Designing a nanobody against a tryptophan-centred site on a RanBP2-type domain

The most distinctive feature of this site is a tryptophan on a short helix, a broad aromatic surface that a binder can cover. It belongs to a RanBP2-type domain-containing protein from Halobacteriales; domains of this type are small zinc-binding modules.

Target sequence: MSVRLTTDGSSPADARRVVIDADDPTARWRWRCPNRHCDWEPTNNHVWCATCASLHGVDPEYWELVDTKTGERVPWGSIELR

The tryptophan is Trp29. Around it lie Pro25, Thr26 and Arg28 on the helix, Arg32 on a strand, and Asp23, Asp24, Cys38 and Asp39 in loops. The site therefore offers an aromatic face with both acidic and basic residues close by.

The binder is a nanobody, numbered sequentially along its chain.

Starting nanobody: QVQLVETGGGLVQAGGSLRLSCAASGSNFIIYDVGWFRQAPGKEREFVATIKWSDGSAYYADSVKGRFTISRDNGKNMVYLQMHSLKPEDTAIYYCAAKVTYRDSGTTLREYWGQGTQVTVSS

Predicted starting complex, target first:
């Protein structure tokens, strides 16, 4: 529950700015983990990258993806995976 | 470990056709999907087309739909980009890229890029 605060009636969780269609085969060419790998997975409230997990000394857990079309890092909370 | 080599680029007149090939070589790998990308001078590299290896389904950038066809040869680790109705704005270096997995390393995908082949479309 903790949401936020939310007694003022606003809900920032609904302010998503980006939709990624899981059935779009171009999505994993465009959207990457912060180390630019394509084999990321959604887990709970964040993202896990299988390639990073296989590398020595690399933390595979992230709260953002990289959009290679724009170069931006996009917070996971702003992404709706459909 | 996997190498991708593009061939088939060249000079062609507007309205013409060209077929690019991408050969993947190496040992113990399985292709997951292949994409074609292109980069014109002074521009960012852009997506052109991709094909999923498992079922051959293909997807295209809007700018090439109806003119370009991506295809694969299952047995030879070859991918083709057939280009028709070429326009000067198709002039670019064309790259293939592949996501592969190795039979003995589980499901981790590795991504490889070719060095590119030049396509020049003159009017």
């Amino acid at each position: 529950m903790s949401v936020r605060l939310t007694t003022d009636g606003s809900s920032p969780a609904d302010a998503r700015r980006v939709v990624i269609d899981a059935d779009d085969p171009t999505a994993r060419w465009r959207w990457r983990c912060p180390n630019r790998h394509c084999d990321w997975e959604p887990t709970n409230n964040h993202v896990w990258c299988a390639t990073c997990a296989s590398l020595h000394g690399v933390d595979p857990e992230y709260w953002e993806l990289v959009d290679t079309k724009t170069g931006e890092r996009v917070p996971w909370g702003s992404i709706e995976l459909r | 470990q996997v190498q991708l080599v593009e061939t088939g680029g060249g000079l062609v007149q507007a309205g013409g056709s060209l077929r690019l090939s991408c050969a993947a070589s190496g040992s113990n790998f399985i292709i997951y999907d292949v994409g074609w990308f292109r980069q014109a001078p002074g521009k960012e590299r852009e997506f052109v087309a991709t094909i999923k290896w498992s079922d051959g389904s293909a997807y295209y950038a809007d700018s090439v739909k109806g003119r370009f066809t991506i295809s694969r040869d299952n047995g030879k680790n070859m991918v083709y980009l057939q280009m028709h109705s070429l326009k000067p704005e198709d002039t670019a270096i064309y790259y293939c890229a592949a996501k592969v997995t190795y039979r003995d390393s589980g499901t981790t995908l590795r991504e490889y890029w070719g060095q590119g082949t030049q396509v020049t479309v003159s009017s």

In the starting model, the binder's Asp33 in CDR1, Phe37 in the framework, Thr50 in CDR2, and Ala97 and Lys99 in CDR3 all pack against Trp29, and Thr50 also hydrogen-bonds to it. The binder's Glu111 packs there too and forms a salt bridge with the target's Arg32. Tyr59 in CDR2 rests on Pro25. Both the structures and the verdicts on binding below are computed from predicted complexes, not measured. Each candidate is compared with the incumbent, the best design so far.

The first candidate carries Lys99Leu, Leu109Met and Glu111Ser, all in CDR3. Together they appear detrimental to binding, by prediction, and the incumbent stays. Before the change, Lys99 packs on Trp29 and Cys38, Leu109 touches Cys38, and Glu111 pairs with the target's Arg32. The model finds no reliable placement for the variant, so its new contacts cannot be read. One likely factor is that serine has no charge with which to keep the salt bridge.

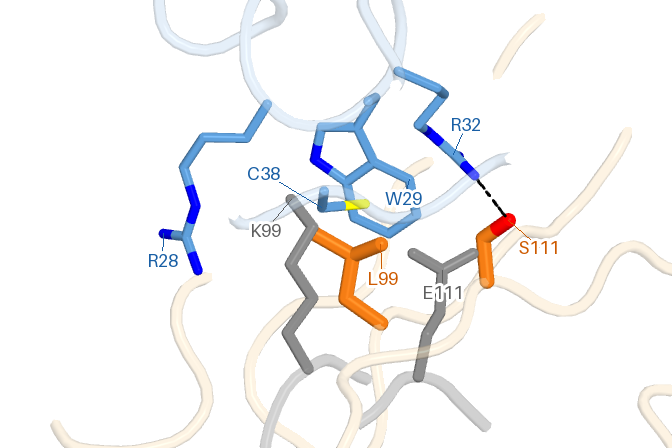
Lys99Leu and Glu111Ser in close-up, with the old side chains gray, the new ones orange and target residues Arg28, Trp29, Arg32 and Cys38 blue. In every panel, a dashed line is a polar contact in that particular model; only those that persist from model to model count as bonds in the text.

The next candidate combines Tyr59Asp in CDR2 with Thr108Asn and Leu109Phe in CDR3. Predicted binding by this variant trails that of the incumbent, which is kept. In the incumbent, Tyr59 packs on Pro25, Thr108 on Thr51 and Leu109 on Cys38. The variant's pose is too uncertain to show what replaces them. Aspartate lacks the aromatic ring that tyrosine lays on the proline, which may contribute.

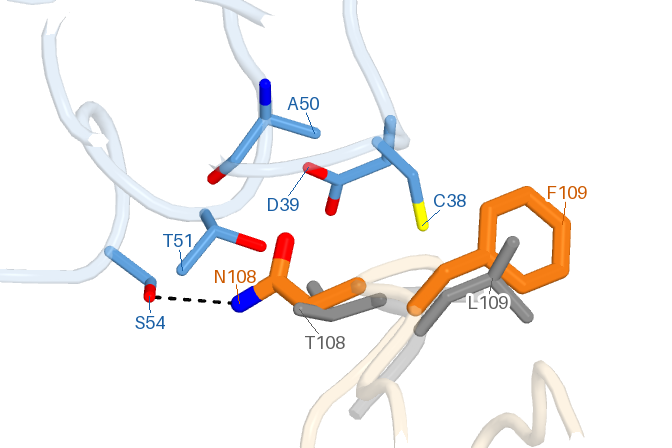
Leu109Phe and Thr108Asn in close-up, with target residues Cys38, Asp39, Ala50, Thr51 and Ser54.

Now we look at Asp33Thr in CDR1 with Lys52Arg in CDR2. Predicted call: reduces binding, so the incumbent stands. Asp33 packs on Trp29 beforehand, while Lys52 has no lasting contact with the target. The variant again lacks a trustworthy pose, and the earlier contacts do not explain the result.

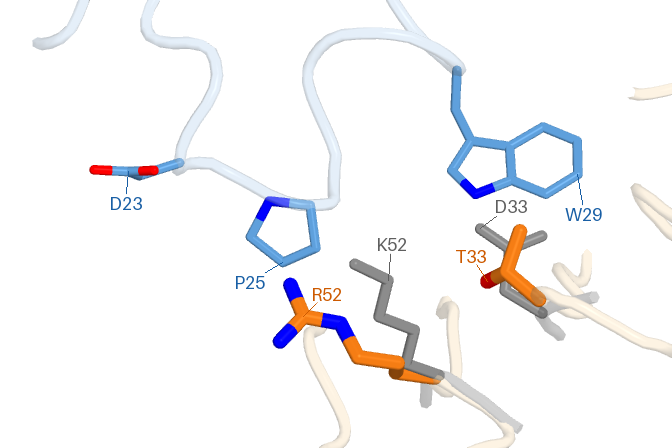
Asp33Thr and Lys52Arg in close-up, with target residues Asp23, Pro25 and Trp29.

Thr50Leu in CDR2 together with Glu111Tyr in CDR3 probably impairs binding, according to the prediction, and neither mutation is carried forward. Thr50 both packs on Trp29 and hydrogen-bonds to it; Glu111 packs on Trp29 and holds the target's Arg32. No dependable pose emerges for the pair. A plausible reason is lost polarity: leucine's side chain cannot hydrogen-bond, and tyrosine is not an acid.

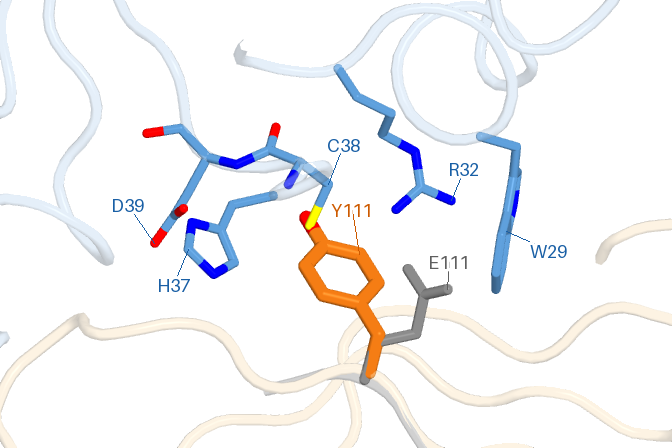
Glu111Tyr in close-up, the variant laid onto the earlier design's pose, with target residues Trp29, Arg32, His37, Cys38 and Asp39.

After Asp33Thr and Lys99Arg, the predicted affinity for the target is lower, and the incumbent remains. These positions, in CDR1 and CDR3, both pack on Trp29 in the incumbent, and Lys99 also reaches Cys38. The model cannot place the variant with confidence. Arginine keeps lysine's positive charge but is bulkier, and perhaps fits less easily here; with two mutations made at once, that is only a guess.

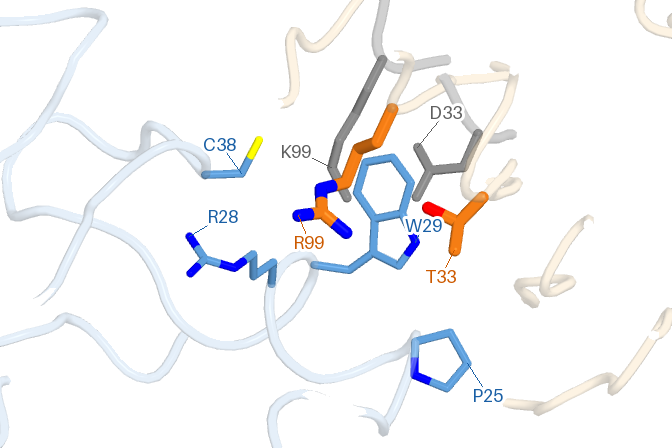
Lys99Arg and Asp33Thr in close-up, with target residues Pro25, Arg28, Trp29 and Cys38.

Another candidate brings together Gly35Tyr in CDR1, Thr50Asn in CDR2 and Thr108Asn in CDR3. The set appears detrimental to binding in the prediction, and the incumbent is unchanged. Gly35 sits beside Trp29 with only marginal contact, Thr50 packs on and hydrogen-bonds to that tryptophan, and Thr108 touches Thr51. The new arrangement is unresolved. Tyrosine is far larger than glycine, so crowding next to Trp29 is a reasonable suspicion.

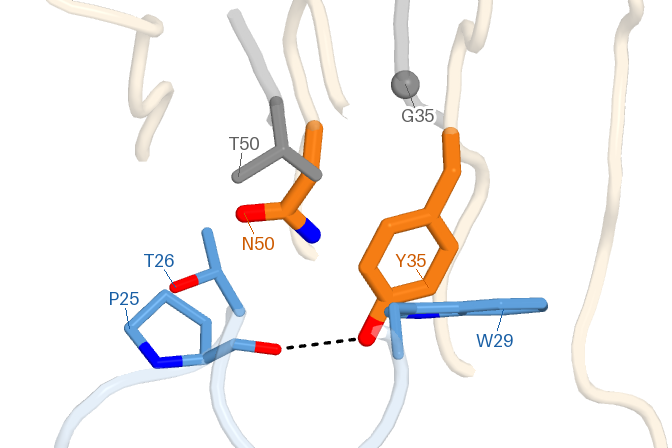
Thr50Asn and Gly35Tyr in close-up, with target residues Pro25, Thr26 and Trp29.

Ala97Met and Glu111Met come next, both in CDR3. Predicted binding by the double variant trails that of the incumbent, which is retained. Ala97 is a small contact on Trp29; Glu111 supplies packing there and the salt bridge to the target's Arg32. The variant's own contacts are not clear from the model. Methionine is uncharged and cannot replace that salt bridge, which may be part of the cost.

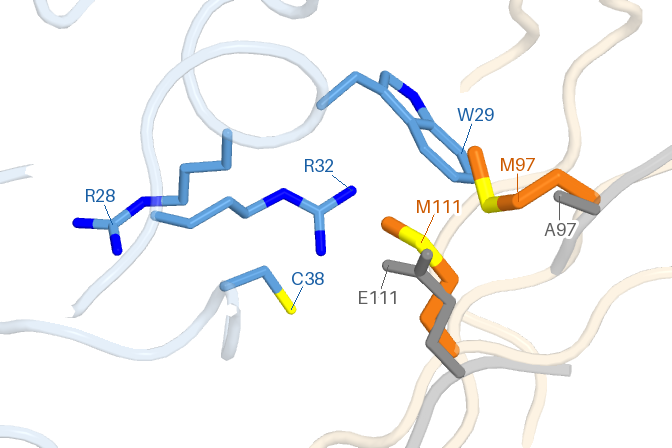
Glu111Met and Ala97Met in close-up, the variant laid onto the earlier design's pose, with target residues Arg28, Trp29, Arg32 and Cys38.

We turn to Tyr59Phe in CDR2 with Glu111Pro in CDR3. Predicted call: reduces binding, and the incumbent holds. Tyr59 packs on Pro25, and phenylalanine would keep the ring but lose the hydroxyl. Glu111 again gives up its charge, here to proline, which probably matters for the contact with the target's Arg32. With no settled pose, the two effects cannot be separated.

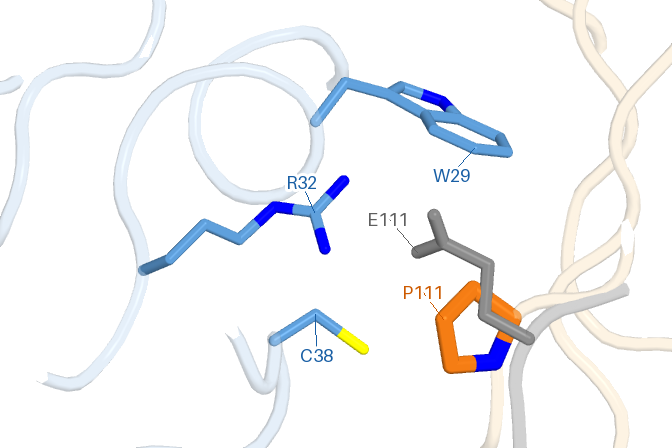
Glu111Pro in close-up, the variant laid onto the earlier design's pose, with target residues Trp29, Arg32 and Cys38.

Asp33Thr in CDR1 paired with Lys99Leu in CDR3 probably improves binding, and by a large predicted margin; this becomes the incumbent. Asp33 packs on Trp29 alone, whereas Thr33 packs on Pro25 and Trp29. Lys99 touches Trp29 and Cys38; Leu99 touches both and Arg28 as well. The pose shifts: the binder's Tyr32 gains hydrogen bonds to the backbone of Ala22 and Asp23, and Thr50 reaches Pro25. Phe47 leaves Thr26, and Glu111 loses both Trp29 and the target's Arg32. An apolar leucine plausibly suits Trp29, and avoids placing a positive charge beside Arg28, but neither mutation is tested alone.

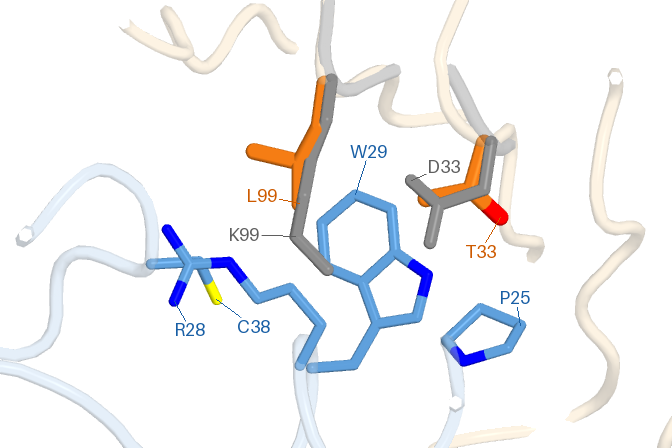
Lys99Leu and Asp33Thr in close-up, the old binder laid onto the new pose, with target residues Pro25, Arg28, Trp29 and Cys38.

After Gly35Val in CDR1 and Ala98Met in CDR3, the predicted affinity is much lower, and the incumbent stays. Val35 gains packing on Trp29, where Gly35 has only marginal contact; Met98 remains as marginal there as Ala98. Glu111 packs on Trp29 again. Against this, Tyr32 loses its hydrogen bond to the backbone of Asp23, Thr33 its packing on Pro25, and Thr50 its hydrogen bond to Trp29. The added bulk may disturb these neighbours.

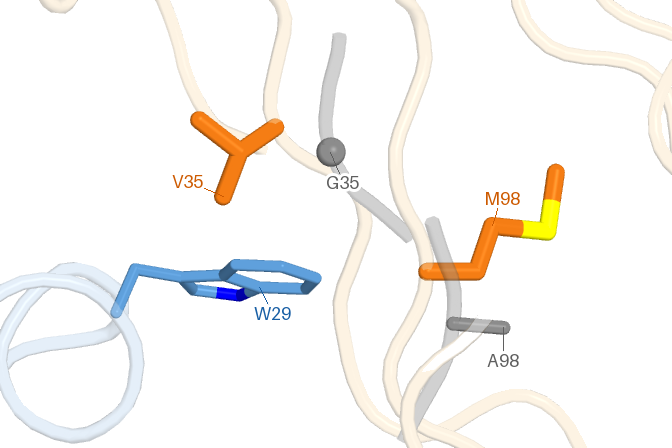
Gly35Val and Ala98Met in close-up, with target residue Trp29.

Thr33Ser in CDR1 and Arg110Asp in CDR3 appear detrimental to binding, again by prediction, and are not kept. Thr33 packs on Pro25 and Trp29; Ser33 instead hydrogen-bonds to Trp29. Arg110 lies at the fringe of Asp39, Ala50 and Ser54, and Asp110 makes no lasting contact. In a shifted pose, Glu111 recovers Trp29 and its salt bridge, but Tyr32 loses both backbone hydrogen bonds and Thr50 its packing on Trp29. Serine, smaller than threonine, probably offers less to pack with.

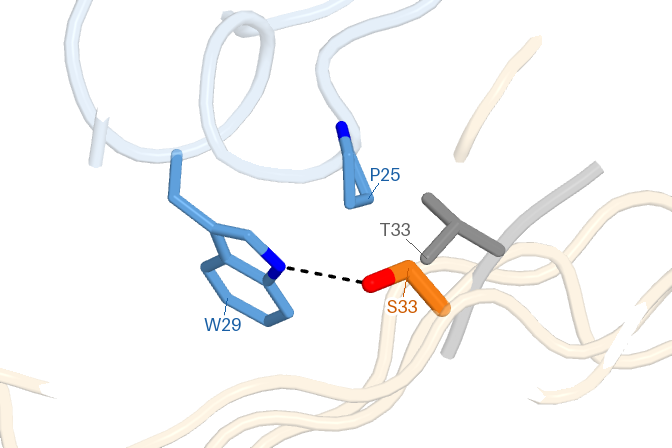
Thr33Ser in close-up, with target residues Pro25 and Trp29.

The next candidate has Thr33Phe in CDR1 and Ser105Thr in CDR3. Its predicted binding surpasses that of the incumbent, and it takes over that role. Thr33 packs on Pro25 and Trp29; Phe33 covers both and adds Asp23 and Arg28. Tyr32 loses its hydrogen bonds to the backbone of Ala22 and Asp23. Position 105 has no steady target contact before or after. The larger aromatic surface of phenylalanine is a likely source of the gain, though the two mutations are not separated.

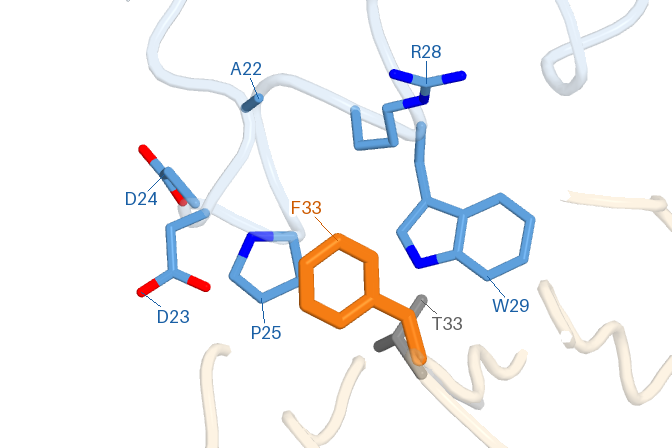
Thr33Phe in close-up, with target residues Ala22, Asp23, Asp24, Pro25, Arg28 and Trp29.

Consider Tyr32Arg in CDR1 with Lys52Arg in CDR2. Predicted call: does nothing to binding, so the incumbent remains. Tyr32 is only marginally near Ala22 and Asp23, and the binder's Arg32 makes no steady contact. Lys52 forms a salt bridge with Asp23; Arg52 keeps it, hydrogen-bonds to that residue's backbone and packs on Pro25. Leu109 gains Arg28, while Glu111 loses His37. Arginine retains lysine's positive charge, which fits the surviving salt bridge.

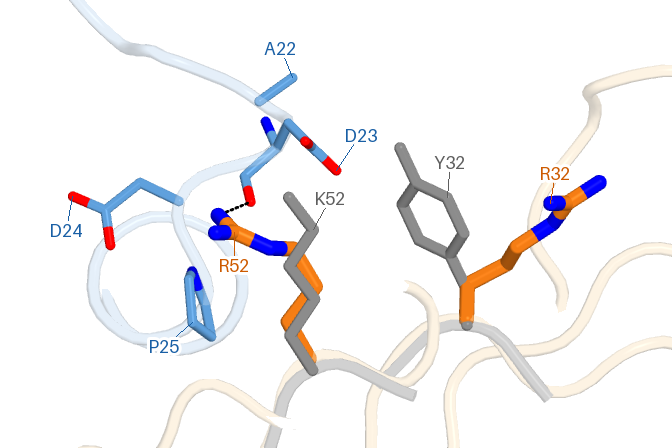
Lys52Arg and Tyr32Arg in close-up, with target residues Ala22, Asp23, Asp24 and Pro25.

Phe33Thr, Lys52Arg and Asp104Asn, in CDR1, CDR2 and CDR3, probably impair binding, and by a large predicted margin; the incumbent stays. Phe33 covers Asp23, Pro25, Arg28 and Trp29, but Thr33 here packs only on Trp29. Arg52 hydrogen-bonds to the backbone of Asp23 and packs on Pro25, without the salt bridge Lys52 makes. Position 104 has no steady contact either way. Arg110 leaves Ala50, and Glu111 loses His37 and its backbone's hydrogen bond to Asp39. The lost contacts are consistent with the drop, but do not say which mutation causes it.

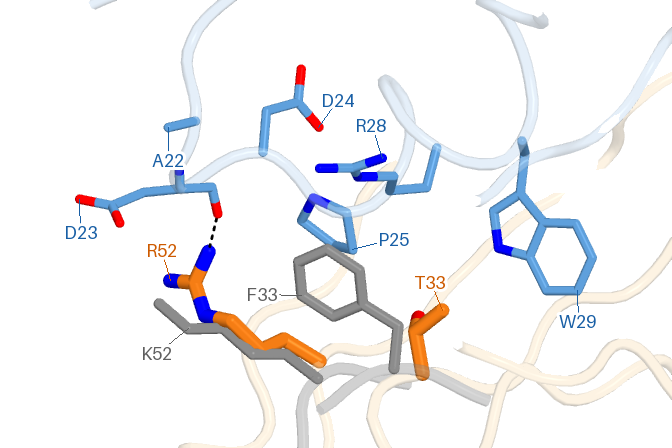
Phe33Thr and Lys52Arg in close-up, with target residues Ala22, Asp23, Asp24, Pro25, Arg28 and Trp29.

After Tyr32Arg and Phe33Thr in CDR1 and Tyr102Arg in CDR3, the predicted affinity is higher, and this candidate becomes the incumbent. Tyr32 has only marginal contact, whereas the binder's Arg32 packs on Pro25. Phe33 gives way to a threonine that packs on Pro25, Thr26 and Trp29 and hydrogen-bonds to Trp29. Position 102 has no steady contact before or after. The pose shifts: Lys52 trades its salt bridge with Asp23 for packing on Asp24 and Pro25, Tyr59 trades Pro25 for a hydrogen bond to Asp24, and Thr50 leaves Pro25. Threonine's mix of methyl and hydroxyl may suit this placement, but the three mutations share the credit.

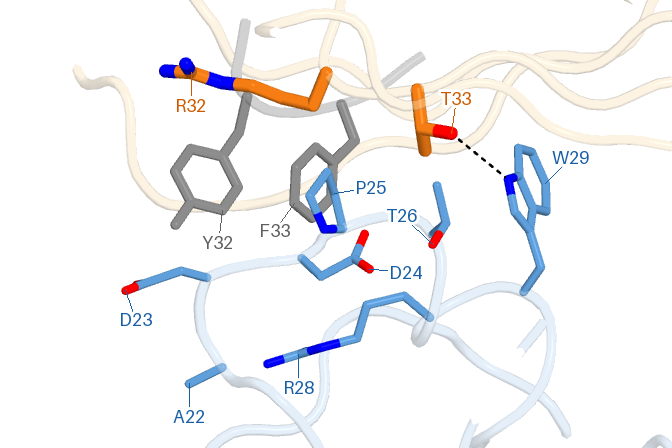
Phe33Thr and Tyr32Arg in close-up, with target residues Ala22, Asp23, Asp24, Pro25, Thr26, Arg28 and Trp29.

Arg32Lys and Thr33Asn in CDR1, with Leu109Met in CDR3, appear strongly detrimental to binding in the prediction, and the incumbent is kept. The binder's Arg32 packs on Pro25, but Lys32 has no steady contact. Thr33 loses Thr26 and its hydrogen bond to Trp29; Asn33 still packs on Trp29 and hydrogen-bonds to the backbone of Pro25. Met109 packs on Arg28 just as Leu109 does. In the shifted pose Glu111 gains Cys38, while Lys52 and Tyr59 both lose Asp24. Lysine keeps arginine's charge, so charge alone probably does not account for the role of position 32.

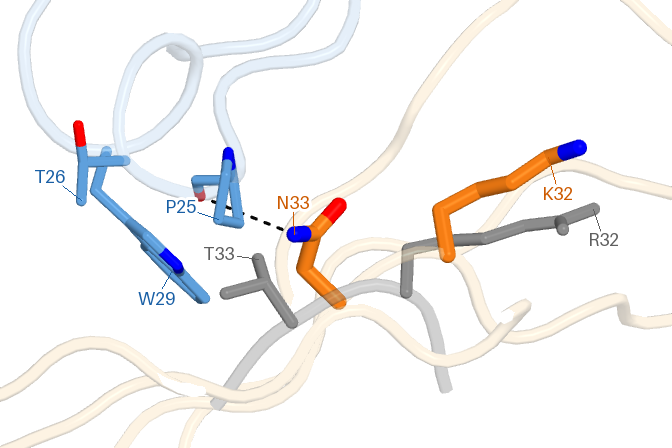
Thr33Asn and Arg32Lys in close-up, with target residues Pro25, Thr26 and Trp29.

The best design overall is therefore the one that brought in Tyr32Arg, Phe33Thr and Tyr102Arg, on top of the earlier Lys99Leu and Ser105Thr. It is predicted to bind far better than the starting nanobody, and its modelled interface is confident.

Best design: QVQLVETGGGLVQAGGSLRLSCAASGSNFIIRTVGWFRQAPGKEREFVATIKWSDGSAYYADSVKGRFTISRDNGKNMVYLQMHSLKPEDTAIYYCAALVTRRDTGTTLREYWGQGTQVTVSS

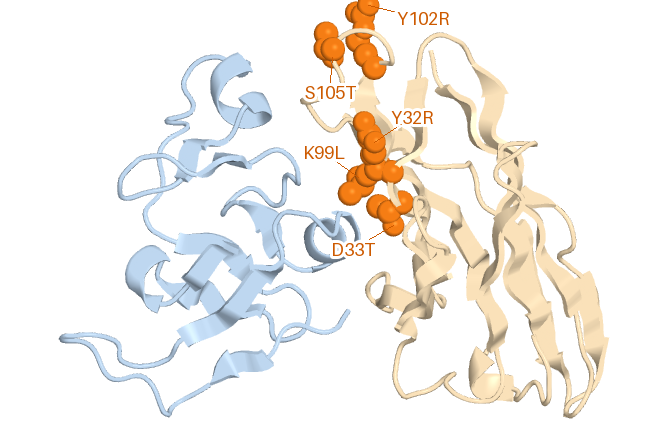
The whole final complex, with the target pale blue, the binder pale orange and the side chains that differ from the start shown as orange spheres.

What does this target want from a binder? The predictions favor covering Trp29 from several sides: Thr33, Phe37, Thr50, Ala97, Leu99 and Glu111 all meet it in the best design. At position 99 they favor an apolar, medium-sized leucine over lysine or arginine, although leucine also appears in a weaker combination. Position 33 depends on its surroundings: threonine and phenylalanine each occur in improved designs, while serine and asparagine arrive with losses.

At position 50, a small side chain that can both pack and hydrogen-bond is favored; leucine and asparagine both come in weaker candidates. Glu111 is best kept, since serine, tyrosine, methionine and proline all accompany losses. Its salt bridge with the target's Arg32 is not indispensable, however, because one large predicted gain comes without it. Near Pro25 and the acidic Asp23 and Asp24, the favored set is arginine at 32, lysine at 52 and tyrosine at 59. Arginine at 52 is neutral at best.

The predictions advise against bulk at Gly35, where tyrosine and valine both coincide with losses, and give no support for replacing Ala97 with methionine or Leu109 with methionine or phenylalanine. Nearly all of this rests on mutations made together, so each preference is a lead to test singly, not a settled rule.